# A helical minibinder against an actinomycete polyketide synthase

The binder covers a patch of an Actinomycetes polyketide synthase where a helical stretch runs into a proline-rich loop. Apolar rings line this surface, with charged side chains around them.

Target sequence: MVFWTPYTHRKGSSVYRTLIVARMDPGDAGAVAEAFARSDQTELPRMLGVHGRALFRFHDLYFHLVESRNEIAAPLDRVREHPLFTGLSSELARFVSPFSPDWQGPRDAMAQCFYTWESAESERATASPVARPASPGGR

Starting binder: SREVRRLERLLEELIAFAEEQNKAHRVFKDRLEELYEELRRRGPGLELLEALLAAVESYESFMKWVDPKAAEEAAPLIEEIKRRLERMIREARR

Predicted complex (target, then binder):
Amino acid sequence: MVFWTPYTHRKGSSVYRTLIVARMDPGDAGAVAEAFARSDQTELPRMLGVHGRALFRFHDLYFHLVESRNEIAAPLDRVREHPLFTGLSSELARFVSPFSPDWQGPRDAMAQCFYTWESAESERATASPVARPASPGGR
Amino acid sequence: SREVRRLERLLEELIAFAEEQNKAHRVFKDRLEELYEELRRRGPGLELLEALLAAVESYESFMKWVDPKAAEEAAPLIEEIKRRLERMIREARR
Repeated sequence: MVFWTPYTHRKGSSVYRTLIVARMDPGDAGAVAEAFARSDQTELPRMLGVHGRALFRFHDLYFHLVESRNEIAAPLDRVREHPLFTGLSSELARFVSPFSPDWQGPRDAMAQCFYTWESAESERATASPVARPASPGGR
Repeated sequence: SREVRRLERLLEELIAFAEEQNKAHRVFKDRLEELYEELRRRGPGLELLEALLAAVESYESFMKWVDPKAAEEAAPLIEEIKRRLERMIREARR
């Protein structure tokens, strides 16, 4: 019934932000970051239209903020059998699990955005992702 | 009944399969176990049968997306479970 909507388009650039929520043992954050670091050197981000990524942990929760040119669910469907996607997915499956068993597709792991705000100063400065993070563990 | 006992054995098999997989399968295994225990406790009411079918379908969808090798391995078992659940649901709706 509920569909995810893209994050607010900012003036001067087109950015969708998708927040993926799952469970992860906090001690596995390094391995997960390494898997994404390798995958981000391949063509997979370009195939998905992804140009920014930040990973967060909080207790046993995992948050994955994706910035992209387009809403990502449709591109994900197109790459679902691509070796780069299935390879990354199988690596992550060792560490990251869905938050809910009520799952029919990747959209079910995506949080619903229900509020956005940007200051006038933020618009002048850039379309800079606030979620670009300090890496856990000193990266 | 014999049909319920057969469904229980197939569900046990799927739960055991899920237990042998990586962490990503855990939430589906836990949901299946919860419903399996409810089936043993209360028998096969329509609402429970529908929840079981939804849980099996969710797990199948997850595996096809995230762990397609596991999806292939489990396919015959999942197919049999779904066939039996669908039949039992149809009968319960009469």

All structures and outcomes here are computational predictions, untested at the bench.

Initially, binder helix 2 lays Ala24, Val27 and Phe28 along the target from Ala93 to Trp103. Helix 3 brings Ser58, Phe62, Trp65 and Val66 against that same tryptophan. Each variant modifies the current lead, beginning with this binder.

## The surroundings of target Trp103

Changing Val27 to Ala, Phe28 to Tyr and Ser58 to Leu gives a variant that underperforms badly in silico. It cannot be placed reliably, so its contacts are unknown. Alanine offers less surface to target Pro98 and Pro101, tyrosine adds a hydroxyl nearby, and leucine cannot reproduce serine's hydrogen bond to the target Trp103 backbone. Any of these could matter.

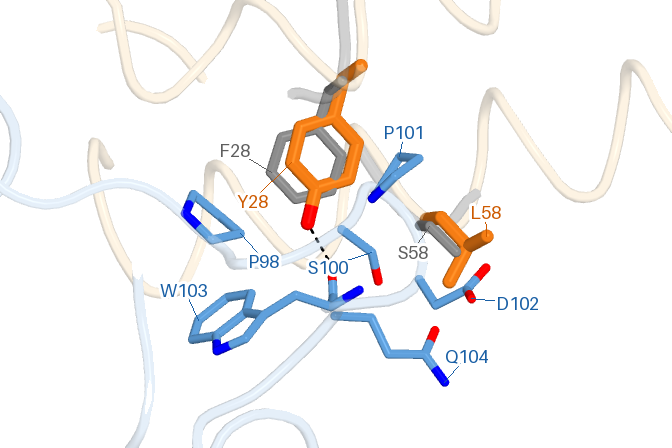
Phe28 to Tyr and Ser58 to Leu, with old side chains gray, new ones orange, and target residues, including Pro98 and Trp103, blue. Each close-up shows one of several predicted models, with close polar atoms joined by dashes; some don't hold up in repeat predictions, and the text doesn't count them.

Ala24 to Asn, Phe62 to Asn and Lys64 to Ser together also underperform by a wide margin, leaving the docking uncertain. In the lead, Ala24 shares a backbone hydrogen bond with target Ala93, and Phe62 rests against target Pro98 and Trp103. Asparagine may be too large for the first site and too polar for the second.

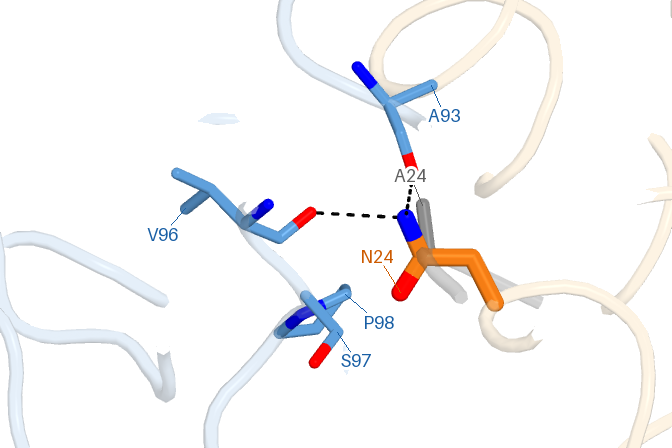
Ala24 to Asn, beside target Ala93 and Ser97.

With Ser58 to Phe and Lys64 to Gln, the design underperforms. The new ring touches target Asp102, Trp103 and Gln104 but gives up serine's hydrogen bond, while position 64 still only grazes target Arg80. The lost bond or added bulk probably outweighs a new salt bridge from binder Lys23 to target Asp25.

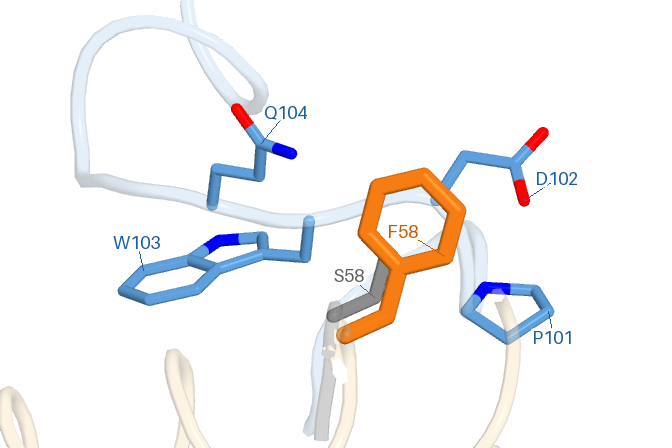
Ser58 to Phe, with target Asp102, Trp103 and Gln104.

Pairing Phe62 to Leu with Trp65 to Asp likewise underperforms in silico. Leucine keeps phenylalanine's partners. Aspartate forms a salt bridge with target Arg80 and a hydrogen bond to Trp103, and binder Lys23 again reaches target Asp25. However, tryptophan's contacts with target Leu76, Asp77 and Phe85 vanish, suggesting that polar links poorly replace a broad ring here.

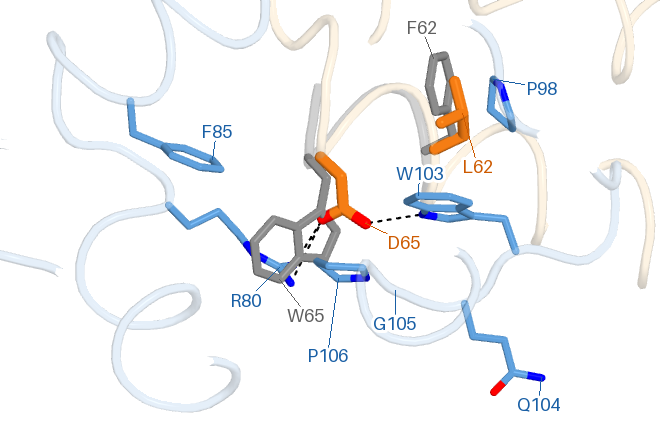
Trp65 to Asp and Phe62 to Leu, among target Arg80, Phe85, Pro98 and Trp103.

## The proline-rich loop and its approach

A variant carrying Lys23 to Met, Arg31 to Glu and Lys64 to Leu roughly matches the current lead and is not kept. Methionine trades a salt bridge with target Asp28 for contacts from Arg94 to Ser97, and binder positions 23 and 24 gain backbone hydrogen bonds to that serine. Binder Glu31 still meets target Pro101, while Leu64 has no lasting partner. Gains and losses seem to cancel.

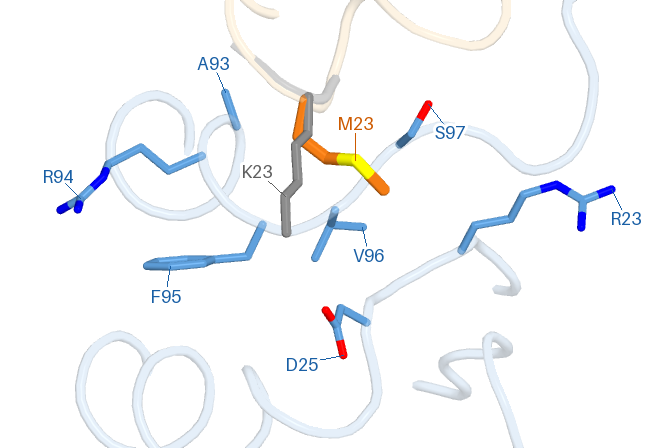
Lys23 to Met, alongside target Arg94 through Ser97.

Val27 to Pro with Glu57 to Arg outperforms in silico, and both changes enter the current lead. Proline retains valine's contacts with target Pro98 and Pro101 and exchanges Ser100 for Ser97. Its compact ring may fit the loop well or stiffen the early part of helix 2. Position 57 has no steady target partner in either form, though an indirect contribution remains possible.

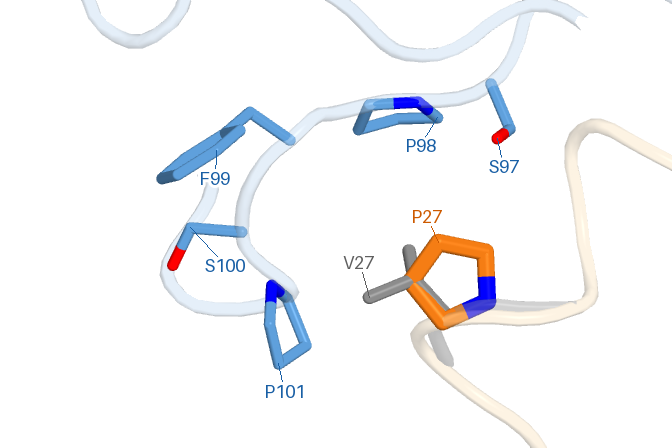
Val27 to Pro, facing target Ser97, Pro98 and Pro101.

Introducing Asn22 to Tyr, Ala24 to Trp and Pro27 to Tyr makes the design underperform severely. No dependable arrangement emerges. The replaced residues lie against target Ala93 and the loop beyond it, so large rings plausibly hold the two backbones apart.

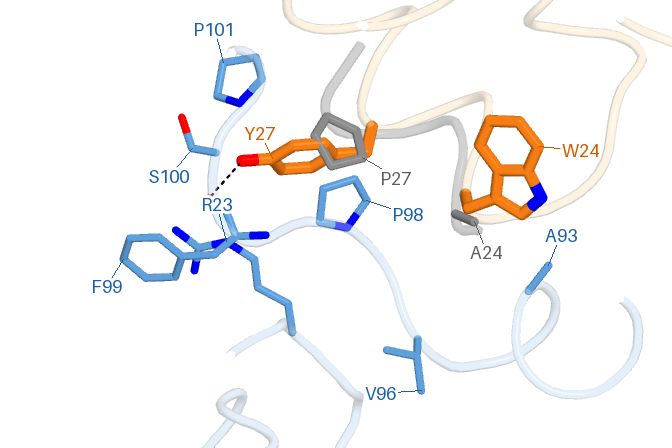
Pro27 to Tyr and Ala24 to Trp, near target Ala93, Pro98 and Pro101.

Ala24 to Tyr plus Phe28 to Tyr also underperforms heavily, with the binder's position unresolved. Crowding at the backbone hydrogen bond to target Ala93 is a likely cause. The extra hydroxyl at binder position 28 may also be awkward among the rings of target Pro98, Pro101 and Trp103.

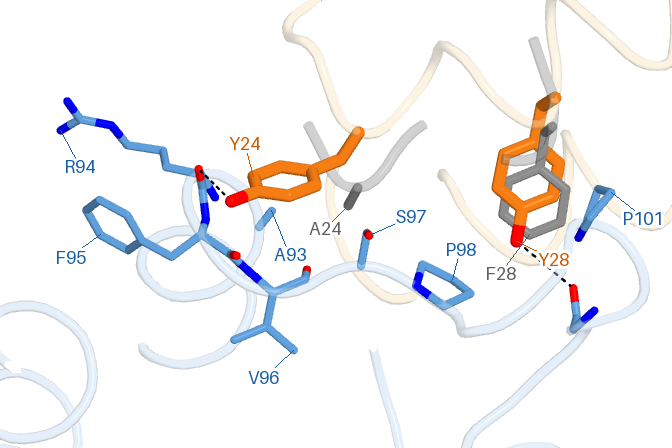
Ala24 to Tyr and Phe28 to Tyr, with target Ala93, Pro98 and Trp103.

The combination of Ser58 to Asp, Phe62 to Tyr and Lys64 to Ser greatly underperforms and yields no trustworthy complex. In the current lead, Ser58 hydrogen-bonds to target Gln104. A charge there, or a hydroxyl where binder Phe62 meets target Pro98 and Trp103, could be costly to strip of water.

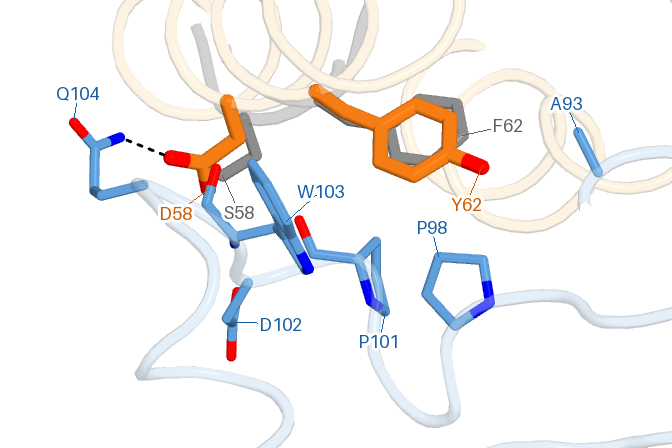
Ser58 to Asp and Phe62 to Tyr, around target Pro98, Trp103 and Gln104.

## The target's helical flank and adjoining loop

Changing Glu20 to Arg and Asn22 to Leu produces a variant that outperforms in silico and becomes the current lead. Leucine keeps the contact with target Ala93 and extends to Arg94, perhaps using that residue's aliphatic stem. Binder position 20 makes no persistent contact before or after, but its charge reversal cannot be discounted.

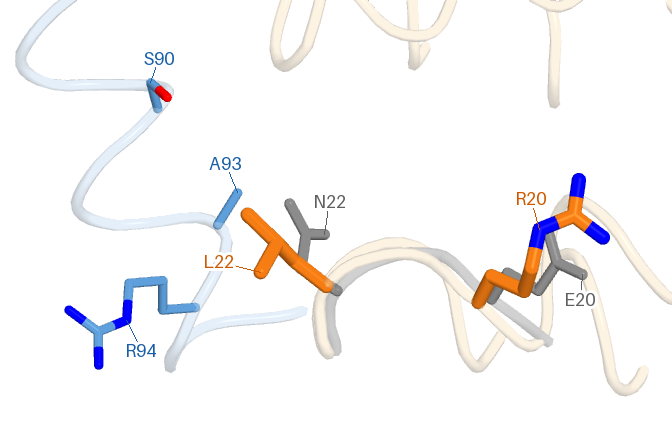
Asn22 to Leu and Glu20 to Arg, with target Ser90, Ala93 and Arg94.

Together, Phe62 to Val, Lys64 to Met and Trp65 to Phe underperform. Valine loses target Pro98, methionine loses the faint touch on target Arg80, and phenylalanine loses target Asp77. The hydrogen bond from binder Ser58 to target Gln104 also disappears. Apolar character alone seems insufficient without the reach of the original rings.

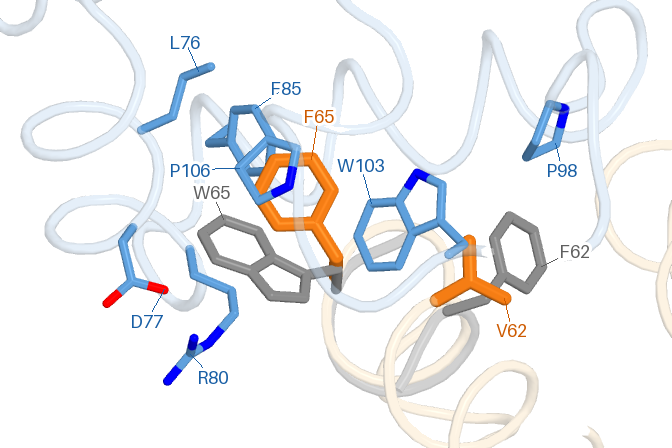
Trp65 to Phe and Phe62 to Val, among target Asp77, Phe85, Pro98 and Trp103.

With Arg31 to Trp, Lys64 to Tyr and Val66 to Glu, the binder underperforms drastically and has no well-defined placement. In the current lead, Arg31 meets target Pro101, Lys64 skims target Arg80, and Val66 only brushes target Ser89, Ser90 and Ala93. These modest contacts do not explain the drop, although glutamate might bring charge too near the apolar patch.

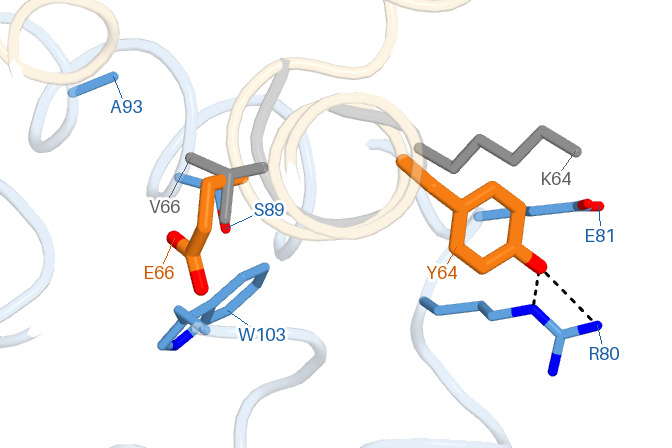
Val66 to Glu and Lys64 to Tyr, near target Arg80, Ser89 and Trp103.

Pro27 to Glu with Phe62 to Ile underperforms by a large margin, again without a credible docking. Both original rings lean on target Pro98, and a charged chain and a branched one probably cover it poorly.

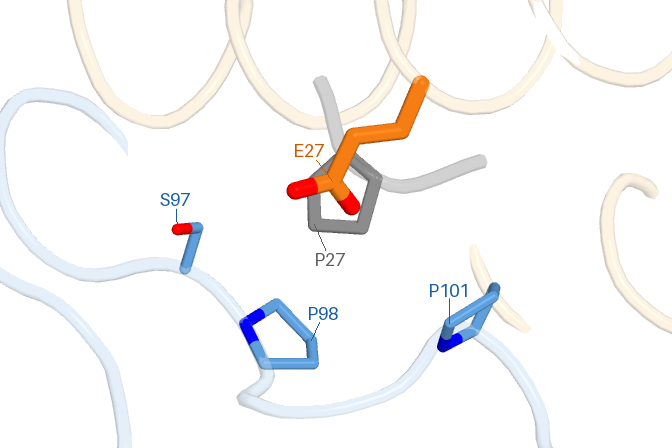
Pro27 to Glu, with the variant superimposed on the earlier design's pose beside target Ser97, Pro98 and Pro101.

A variant bearing Ala24 to Lys and Phe62 to His sharply underperforms too. Its contacts cannot be read with confidence, but lysine may crowd target Ala93, and histidine offers target Pro98 and Trp103 a smaller, more polar ring.

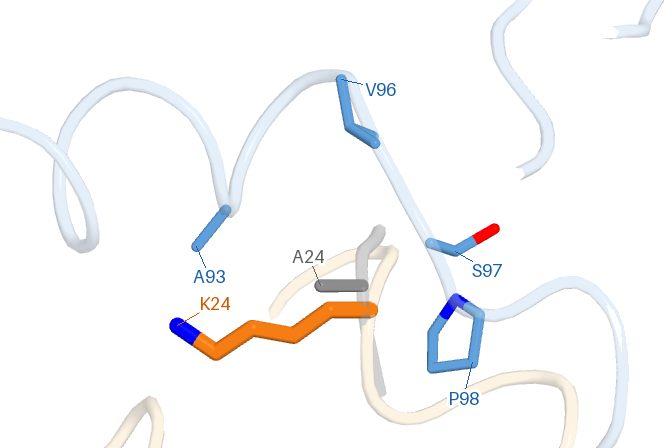
Ala24 to Lys, next to target Ala93, Val96 and Ser97.

Leu22 to Pro with Pro27 to Val performs about level with the current lead, which stays unchanged. Position 22 keeps target Ala93 but releases Arg94. Valine swaps target Ser97 for Ser100, while binder Ala24 regains its contact with target Ser97. Proline at 27 therefore appears dispensable, at least in this pairing.

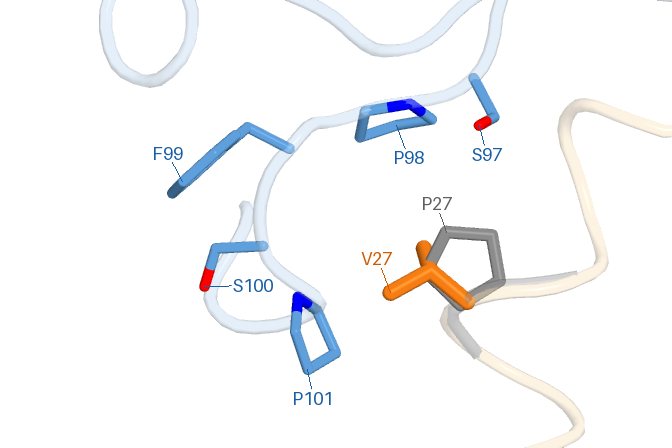
Pro27 to Val, along target Ser97 through Pro101.

Combining Leu22 to Pro, Val66 to Phe and Asp67 to Glu outperforms in silico, and all three changes are kept. Where valine made only glancing contact, phenylalanine settles against target Phe85, Ser89 and Trp103. Binder Glu67 newly reaches target Ala93, which Pro22 still touches while giving up target Arg94. A fuller aromatic cluster is an attractive explanation, though no variant isolates it.

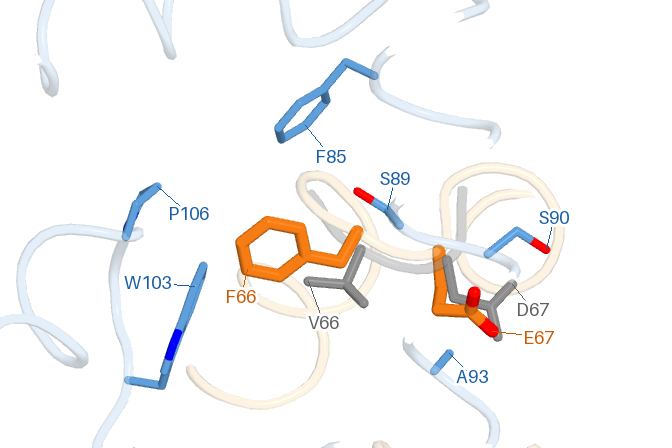
Val66 to Phe and Asp67 to Glu, with target Phe85, Ser89, Ala93 and Trp103.

## The whole interface

This last variant is the best overall and far outperforms the starting binder in silico, with a confidently predicted interface. It carries Glu20 to Arg, Asn22 to Pro, Val27 to Pro, Glu57 to Arg, Val66 to Phe and Asp67 to Glu.

Final binder: SREVRRLERLLEELIAFAERQPKAHRPFKDRLEELYEELRRRGPGLELLEALLAAVRSYESFMKWFEPKAAEEAAPLIEEIKRRLERMIREARR

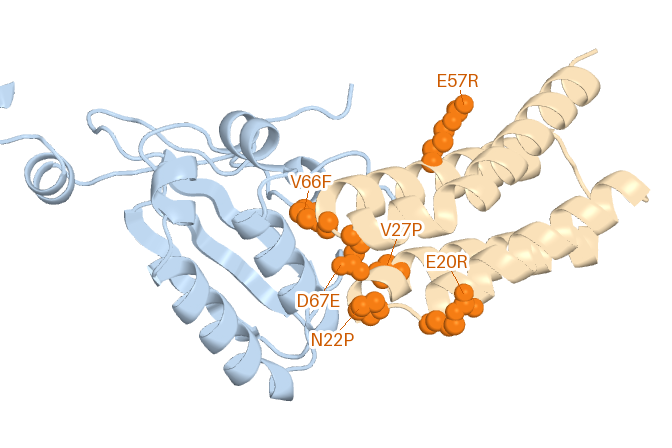
The final complex, with the target pale blue, the binder pale orange, and side chains that differ from the start as orange spheres.

The predictions favor an aromatic enclosure for target Trp103: binder Phe28 and Phe62 toward target Pro98, and binder Trp65 and Phe66 toward target Phe85. Around it they favor compact binder residues, with alanine at 24 for a close backbone approach, proline or valine at 27, and a hydrogen-bonding serine at 58. The rim looks more permissive. Leucine or proline serves at 22, and although binder Lys23 and Arg31 finish in salt bridges with target Asp28 and Asp102, an earlier variant replaces both without evident cost.

The changes to avoid, inferred from combinations rather than single substitutions, are extra bulk at 24 or 58, a large or charged residue at 27, smaller side chains at 62 or 65, and added hydroxyls or charges within the aromatic cluster.